User: The target is plant self-incompatibility S1 from Lupinus albus: MCSSNKGRVLLLLLVLACLNSSPNHEAEAINILSIVIHNNLPSGSQFYFTSDLVKDKYFLQPGQTFGKLANFEARDCTMVYNYVCAKLFLYDPKTDSGHNKVFWSVRKDGIYRSWDDSNWEKKTGWDSTC
The starting minibinder is: RLSRFEDFVFFFKRILKLLDDDDEDVREIFEELFEEFERKFDEYIDDTTITTLDDEEFRRDERQTERELRALFRRFLRRLLRRLRRRRRQ

Modelled complex:
């Protein structure tokens, strides 16, 4: 007679255990991704990008920095600098898992990625067509 | 190690499946509340500030967002607890 109530009681006990457990457990379950883009192009450069993180073209002036919090999903991006462009993933869960922060430096010779805003790896140059 | 919201979701869904496939009202209660939590989670992330930031301002926003998402998750758990404790009979 009580078998349907057994599932309810067990789930209640599990929820109570979660609520009574250390906040550290819950803190580890809720993480968020930080995506940062630095425009390090020369003064006078025209730059924008498109991504599902923004509604339309996002214009970023030399010396400015874009920042956005997001979930850990793949984020396509097309960056446009004057008359050249580049396509990349701002974050790719297939290769980037284990990192909560990703930094991009947009430079005259290409686009660089960092996991700590200090150590940079060139990911791509500029192309005449995208 | 990095813990992700999606990993926690898989954990809870697996527990529900193991506990009682015959108890549809329990599954329905969880799915209803979890879908609401997911919508609010996504809305909150979509509302975060975009634009030029210094590092300290963005890091403060990051910390505050994480605190608020943890609070949202605790609210989901408390609502689930209240719904599961009520009698199924109406």
């Amino acid at each position: 007679m009580c078998s349907s109530n057994k599932g309810r009681v067990l789930l209640l006990l599990l929820v109570l255990a979660c609520l009574n457990s250390s906040p550290n457990h819950e803190a580890e379950a809720i993480n968020i991704l930080s995506i940062v883009i630095h425009n390090n192009l020369p003064s006078g450069s025209q730059f924008y990008f498109t991504s599902d993180l923004v509604k339309d073209k996002y214009f970023l002036q030399p010396g400015q920095t874009f920042g956005k919090l997001a979930n850990f999903e793949a984020r396509d991006c097309t960056m446009v600098y004057n008359y050249v462009c580049a396509k990349l993933f701002l974050y790719d869960p297939k290769t980037d898992s284990g990192h909560n922060k990703v930094f991009w430096s947009v430079r005259k010779d290409g686009i660089y990625r960092s996991w700590d805003d200090s150590n940079w790896e060139k990911k791509t140059g500029w192309d005449s067509t995208c | 190690r990095l813990s992700r919201f999606e990993d926690f979701v898989f954990f809870f869904k697996r527990i529900l499946k193991l506990l009682d496939d015959d108890d549809e009202d329990v599954r329905e209660i969880f799915e209803e509340l979890f879908e609401e939590f997911e919508r609010k989670f996504d809305e909150y992330i979509d509302d975060t500030t975009i634009t030029t930031l210094d590092d300290e301002e963005f890091r403060r926003d990051e910390r505050q967002t994480e605190r608020e998402l943890r609070a949202l998750f605790r609210r989901f758990l408390r609502r689930l607890l209240r719904r599961l404790r009520r009698r199924r009979r109406q």
Where do they meet?

Expert: The binder's helices lie against a largely hydrophobic target helix, around Arg8 to Leu19, and against target Ile30 and Ile32. A binder loop follows the target strand from Gln64 to Ala70. Every structure and binding outcome here is a prediction from modeling, not a measurement.

User: What does R4F/L81M do?

Expert: It ranks far worse than the start. Binder Arg4 originally touches target Phe72, and binder Leu81 rests on target Leu12, Val15 and Leu16. The mutant has no reliable placement, so the cause is unclear.

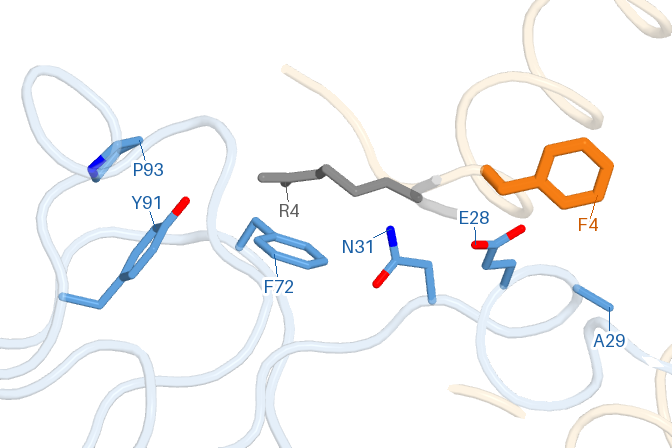
R4F near target Glu28, Ala29 and Phe72, with the old side chain gray, the new one orange and target residues blue. In every panel, a dashed line is a polar contact in that particular model; the text follows the consensus of the predictions, so the two can differ.

User: And I15R/L53D?

Expert: This mutant outperforms the start in silico and becomes the best design so far. Binder Asp53 keeps leucine's backbone pairing with target Thr65, adds a hydrogen bond to that backbone and contacts target Gln64. Binder residue 15 trades target Leu14 for a glancing touch on Leu10. Aspartate's added bond may explain the gain, though neither substitution is isolated.

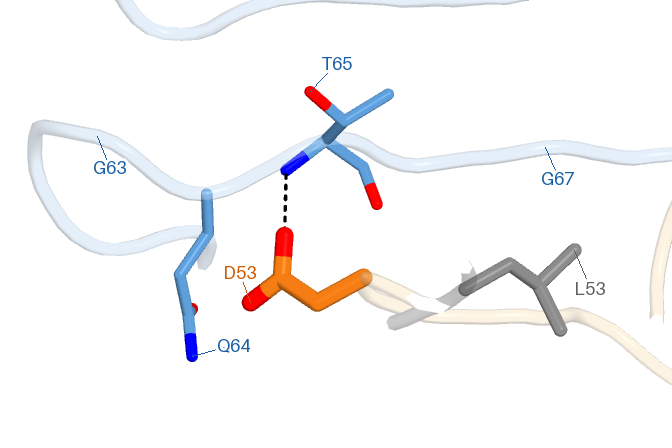
L53D beside target Gln64 and Thr65.

User: How does T52Q/L77V compare with that?

Expert: It ranks worse. Binder Gln52 still hydrogen-bonds to target Tyr58 and adds a bond to Gln64. However, binder Val77 loses target Val15, and neighboring helix contacts disappear, suggesting that valine is too short here.

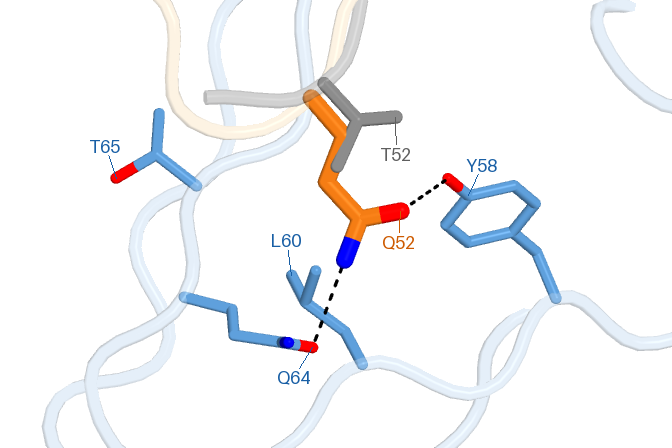
T52Q among target Tyr58, Leu60 and Gln64.

User: What about F8W/D53E?

Expert: The predicted effect is negative. Binder Trp8 contacts target Cys18 as phenylalanine does, but Glu53 loses aspartate's hydrogen bonds to target Thr65. The longer side chain probably fits this strand less well.

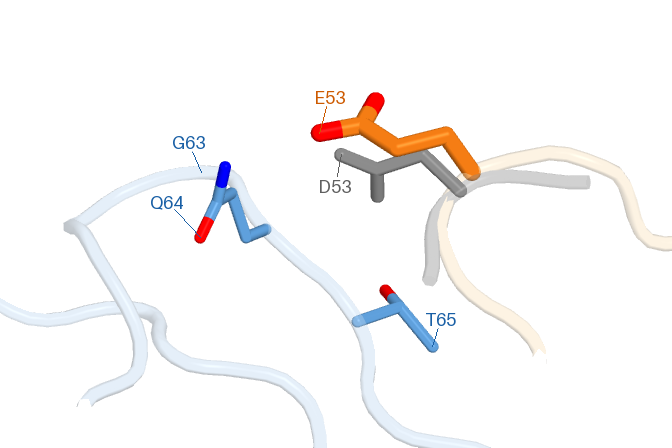
D53E beside target Gln64 and Thr65.

User: How does E62Q/L84K fare?

Expert: It underperforms badly in silico. No dependable binding arrangement emerges. The pair removes binder Glu62's salt bridge to target Lys101 and puts a positive charge at binder position 84, beside target Arg8, Leu11 and Leu12. Either could be costly.

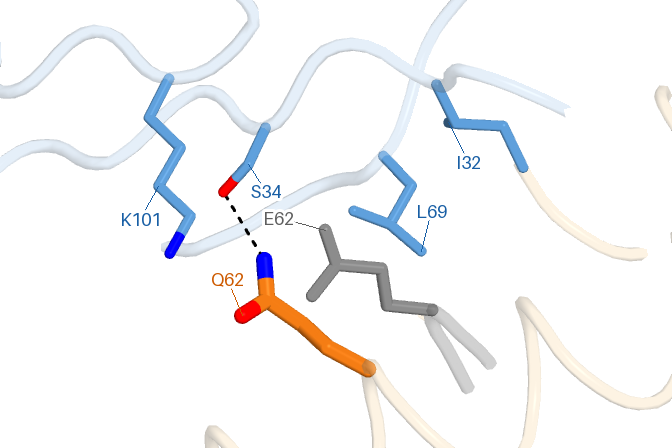
E62Q near target Leu69 and Lys101.

User: What happens with I45L/E66Q?

Expert: The pair is predicted to be helpful and is carried forward. Binder Leu45 retains isoleucine's contacts with target Ile32, Lys68, Ala70 and Asn71, and also reaches Leu69. Binder Gln66 stays against target Ile32 without glutamate's charge. Both plausibly suit this nonpolar patch.

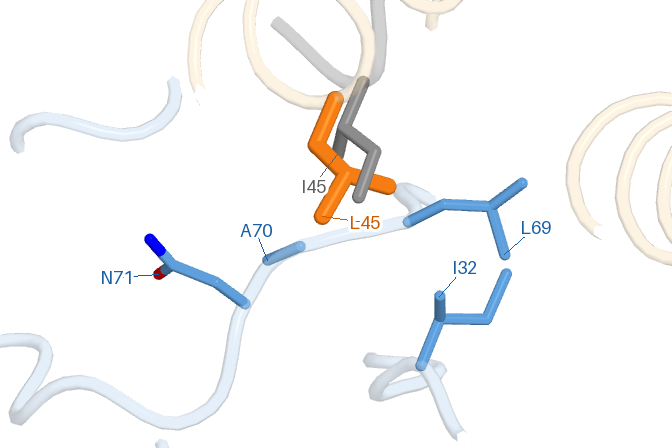
I45L among target Ile32, Leu69, Ala70 and Asn71.

User: And R15V/V26L?

Expert: It ranks about level, so the best design so far stays. Binder Val15 settles on target Leu11, where arginine only grazes Leu10 and Leu14. Binder Leu26 keeps target Arg8 but gives up Leu11, so the changes may offset each other.

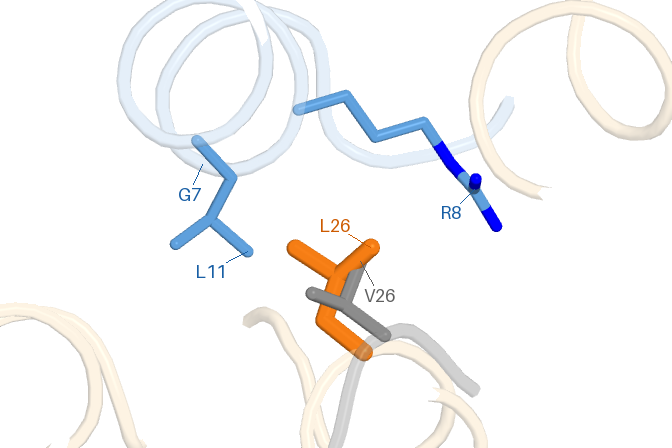
V26L near target Arg8 and Leu11.

User: What does F5L/R85W do?

Expert: It is predicted to be harmless, but brings no gain and is not kept. Binder Leu5 preserves the contact with target Ile30. Binder Trp85 covers target Leu12 better than arginine, while binder Leu84 loses its backbone bond to target Arg8.

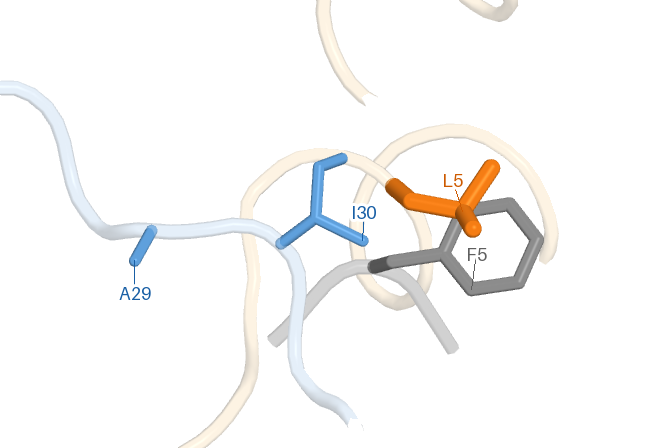
F5L beside target Ala29 and Ile30.

User: How about T48S/R70L?

Expert: The predicted effect is strongly negative. Binder Ser48 keeps target Leu69 but loses threonine's hydrogen bonds to Lys68, while binder Leu70 touches target Ile30 as arginine does. Threonine's methyl group may help orient the loop, although R70L could contribute to the drop.

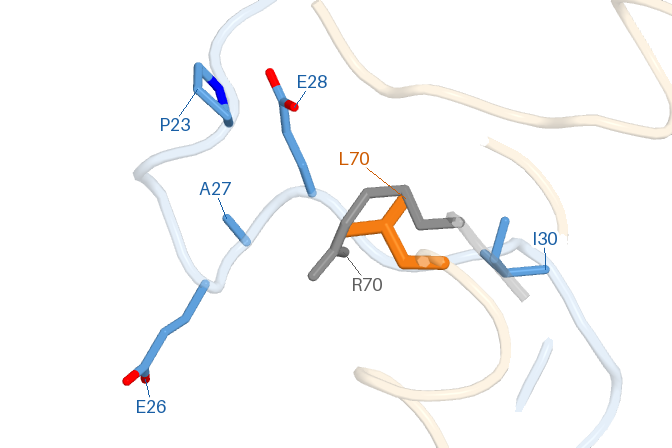
R70L near target Glu28 and Ile30.

User: And F5L/D53T?

Expert: This one ranks worse. Binder Leu5 slips off target Ile30, and binder Thr53 still touches target Gln64 but loses the hydrogen bonds to it and Thr65. Since F5L is tolerated alongside R85W, losing aspartate is the likelier cause.

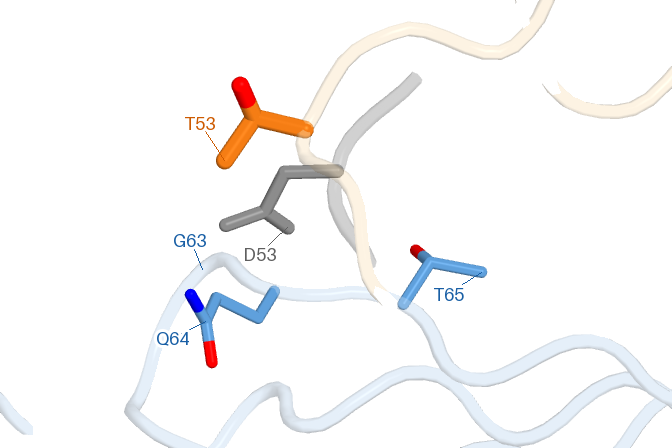
D53T beside target Gln64 and Thr65.

User: What comes of S3L/R70T?

Expert: The ranking hardly moves, and the pair is not kept. Binder residue 3 leaves target Glu28 and brushes Ala17, Cys18 and Ser21. Binder Thr70 only skims target Glu28 to Ile30, where arginine rests on Ile30.

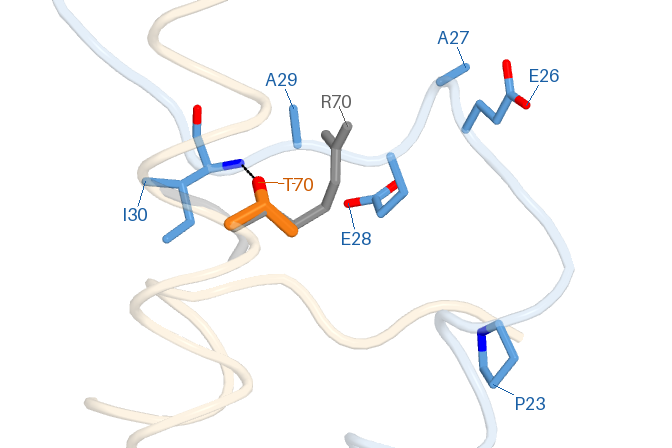
R70T near target Glu28, Ala29 and Ile30.

User: What about D25Y/L45I?

Expert: It is predicted to be harmful. Binder Tyr25 replaces a salt bridge to target Arg8 with a hydrogen bond. Returning to Ile45 in the binder loses target Ile32 and Leu69, consistent with leucine's shape fitting better, though both changes may matter.

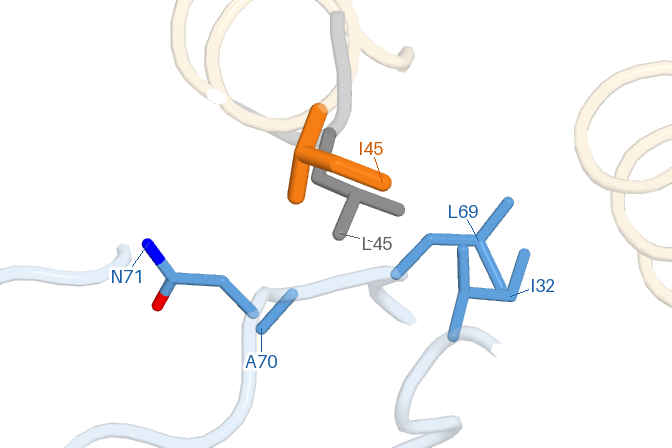
L45I among target Ile32, Leu69, Ala70 and Asn71.

User: How does V26R/L69K do?

Expert: It ranks far worse. The binder shifts, its residue 26 losing target Arg8 and Leu11, and its residue 69 losing target Ile30. Positive charges probably suit these nonpolar contacts poorly, especially beside target Arg8.

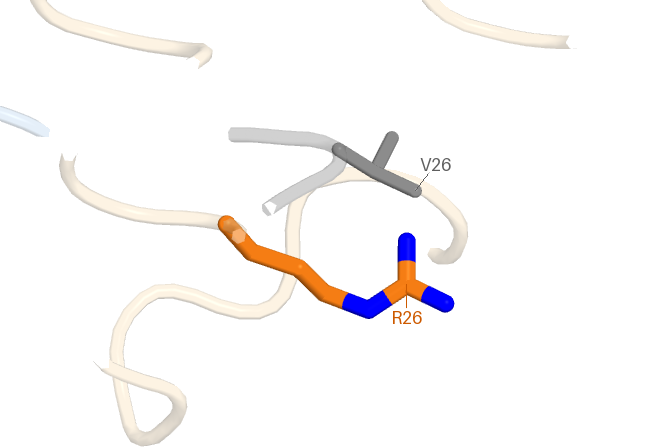
V26R with the old binder laid onto the new pose, and no target residue close enough to draw.

User: And L19S/F73M?

Expert: The mutant underperforms by a wide margin in silico. It binds in a different modeled position: binder residue 19 leaves target Gly7, and binder residue 73 moves from a faint contact with target Ile30 onto Leu12 and Leu16. That rearrangement obscures each substitution's role.

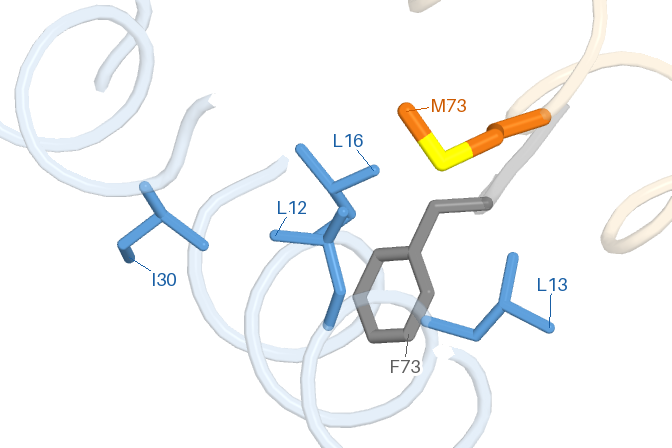
F73M with target Leu12, Leu16 and Ile30.

User: What does L2E/R70T give?

Expert: The predicted effect is positive, making this the best design so far. Binder Thr70 hydrogen-bonds to the backbone of target Ile30, replacing arginine's packing. Binder residue 2 moves from grazing target Ala29 to grazing Asn31, while binder Arg1 and Arg4 gain bonds to target Asn31 and Ser21. R70T brings no gain alongside S3L, so its benefit may depend on its partner.

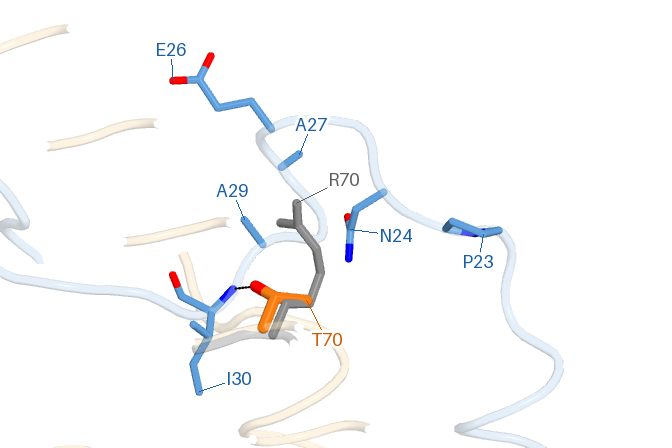
R70T near target Ala29 and Ile30.

User: And D25E/L84Y?

Expert: It ranks worse. Binder Glu25 loses the salt bridge to target Arg8 despite keeping the charge, and binder Tyr84 loses target Arg8 and Leu12. Side-chain length and shape appear to matter at this end.

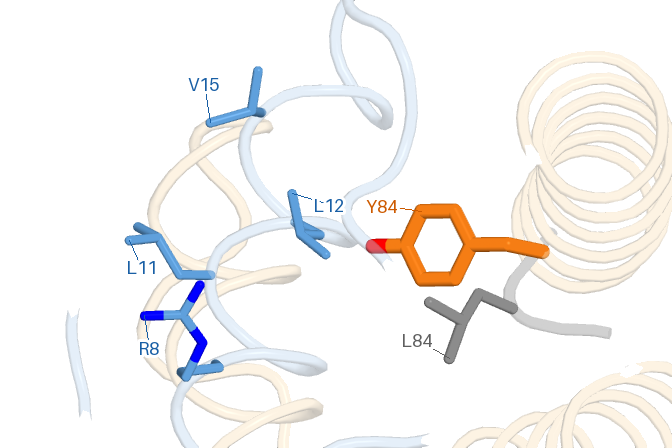
L84Y near target Arg8, Leu11 and Leu12.

User: Which design is best overall?

Expert: The one carrying L2E/I15R/I45L/L53D/E66Q/R70T, which ranks far better than the start and has a confidently predicted interface: RESRFEDFVFFFKRRLKLLDDDDEDVREIFEELFEEFERKFDEYLDDTTITTDDDEEFRRDERQTQRELTALFRRFLRRLLRRLRRRRRQ

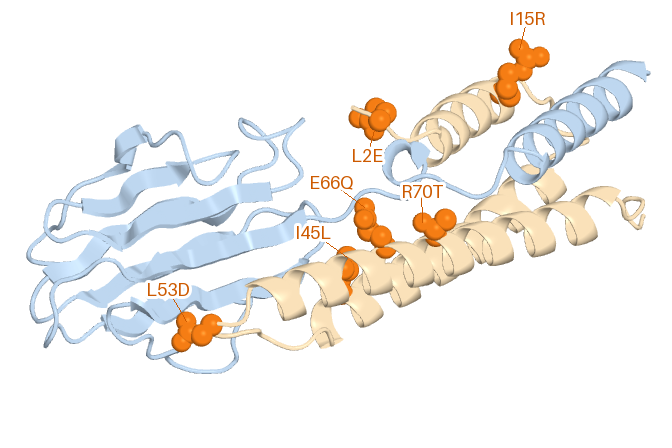
The final complex, with the target pale blue, the binder pale orange and side chains that differ from the start as orange spheres.

User: So what does this target want from a binder?

Expert: Along the target strand, the predictions favor short polar side chains: binder Asp53 at target Gln64 and Thr65, and binder Thr48 at target Lys68 and Leu69. Nearby they favor hydrophobic cover from binder Leu45 and Phe58 around target Leu69, with binder Gln66 and Thr70 bonding to the backbone of target Ile30.

The target helix is covered by nonpolar binder residues, including Phe8, Phe12, Leu77, Leu81 and Leu84. Binder Asp25 and Glu62 supply salt bridges to target Arg8 and Lys101.

The predictions argue against altering those acids or Asp53, shortening Thr48 or Leu77, replacing Leu84 with lysine or tyrosine, and putting positive charges at binder positions 26 and 69. Because the substitutions come in pairs, each of these preferences remains an inference.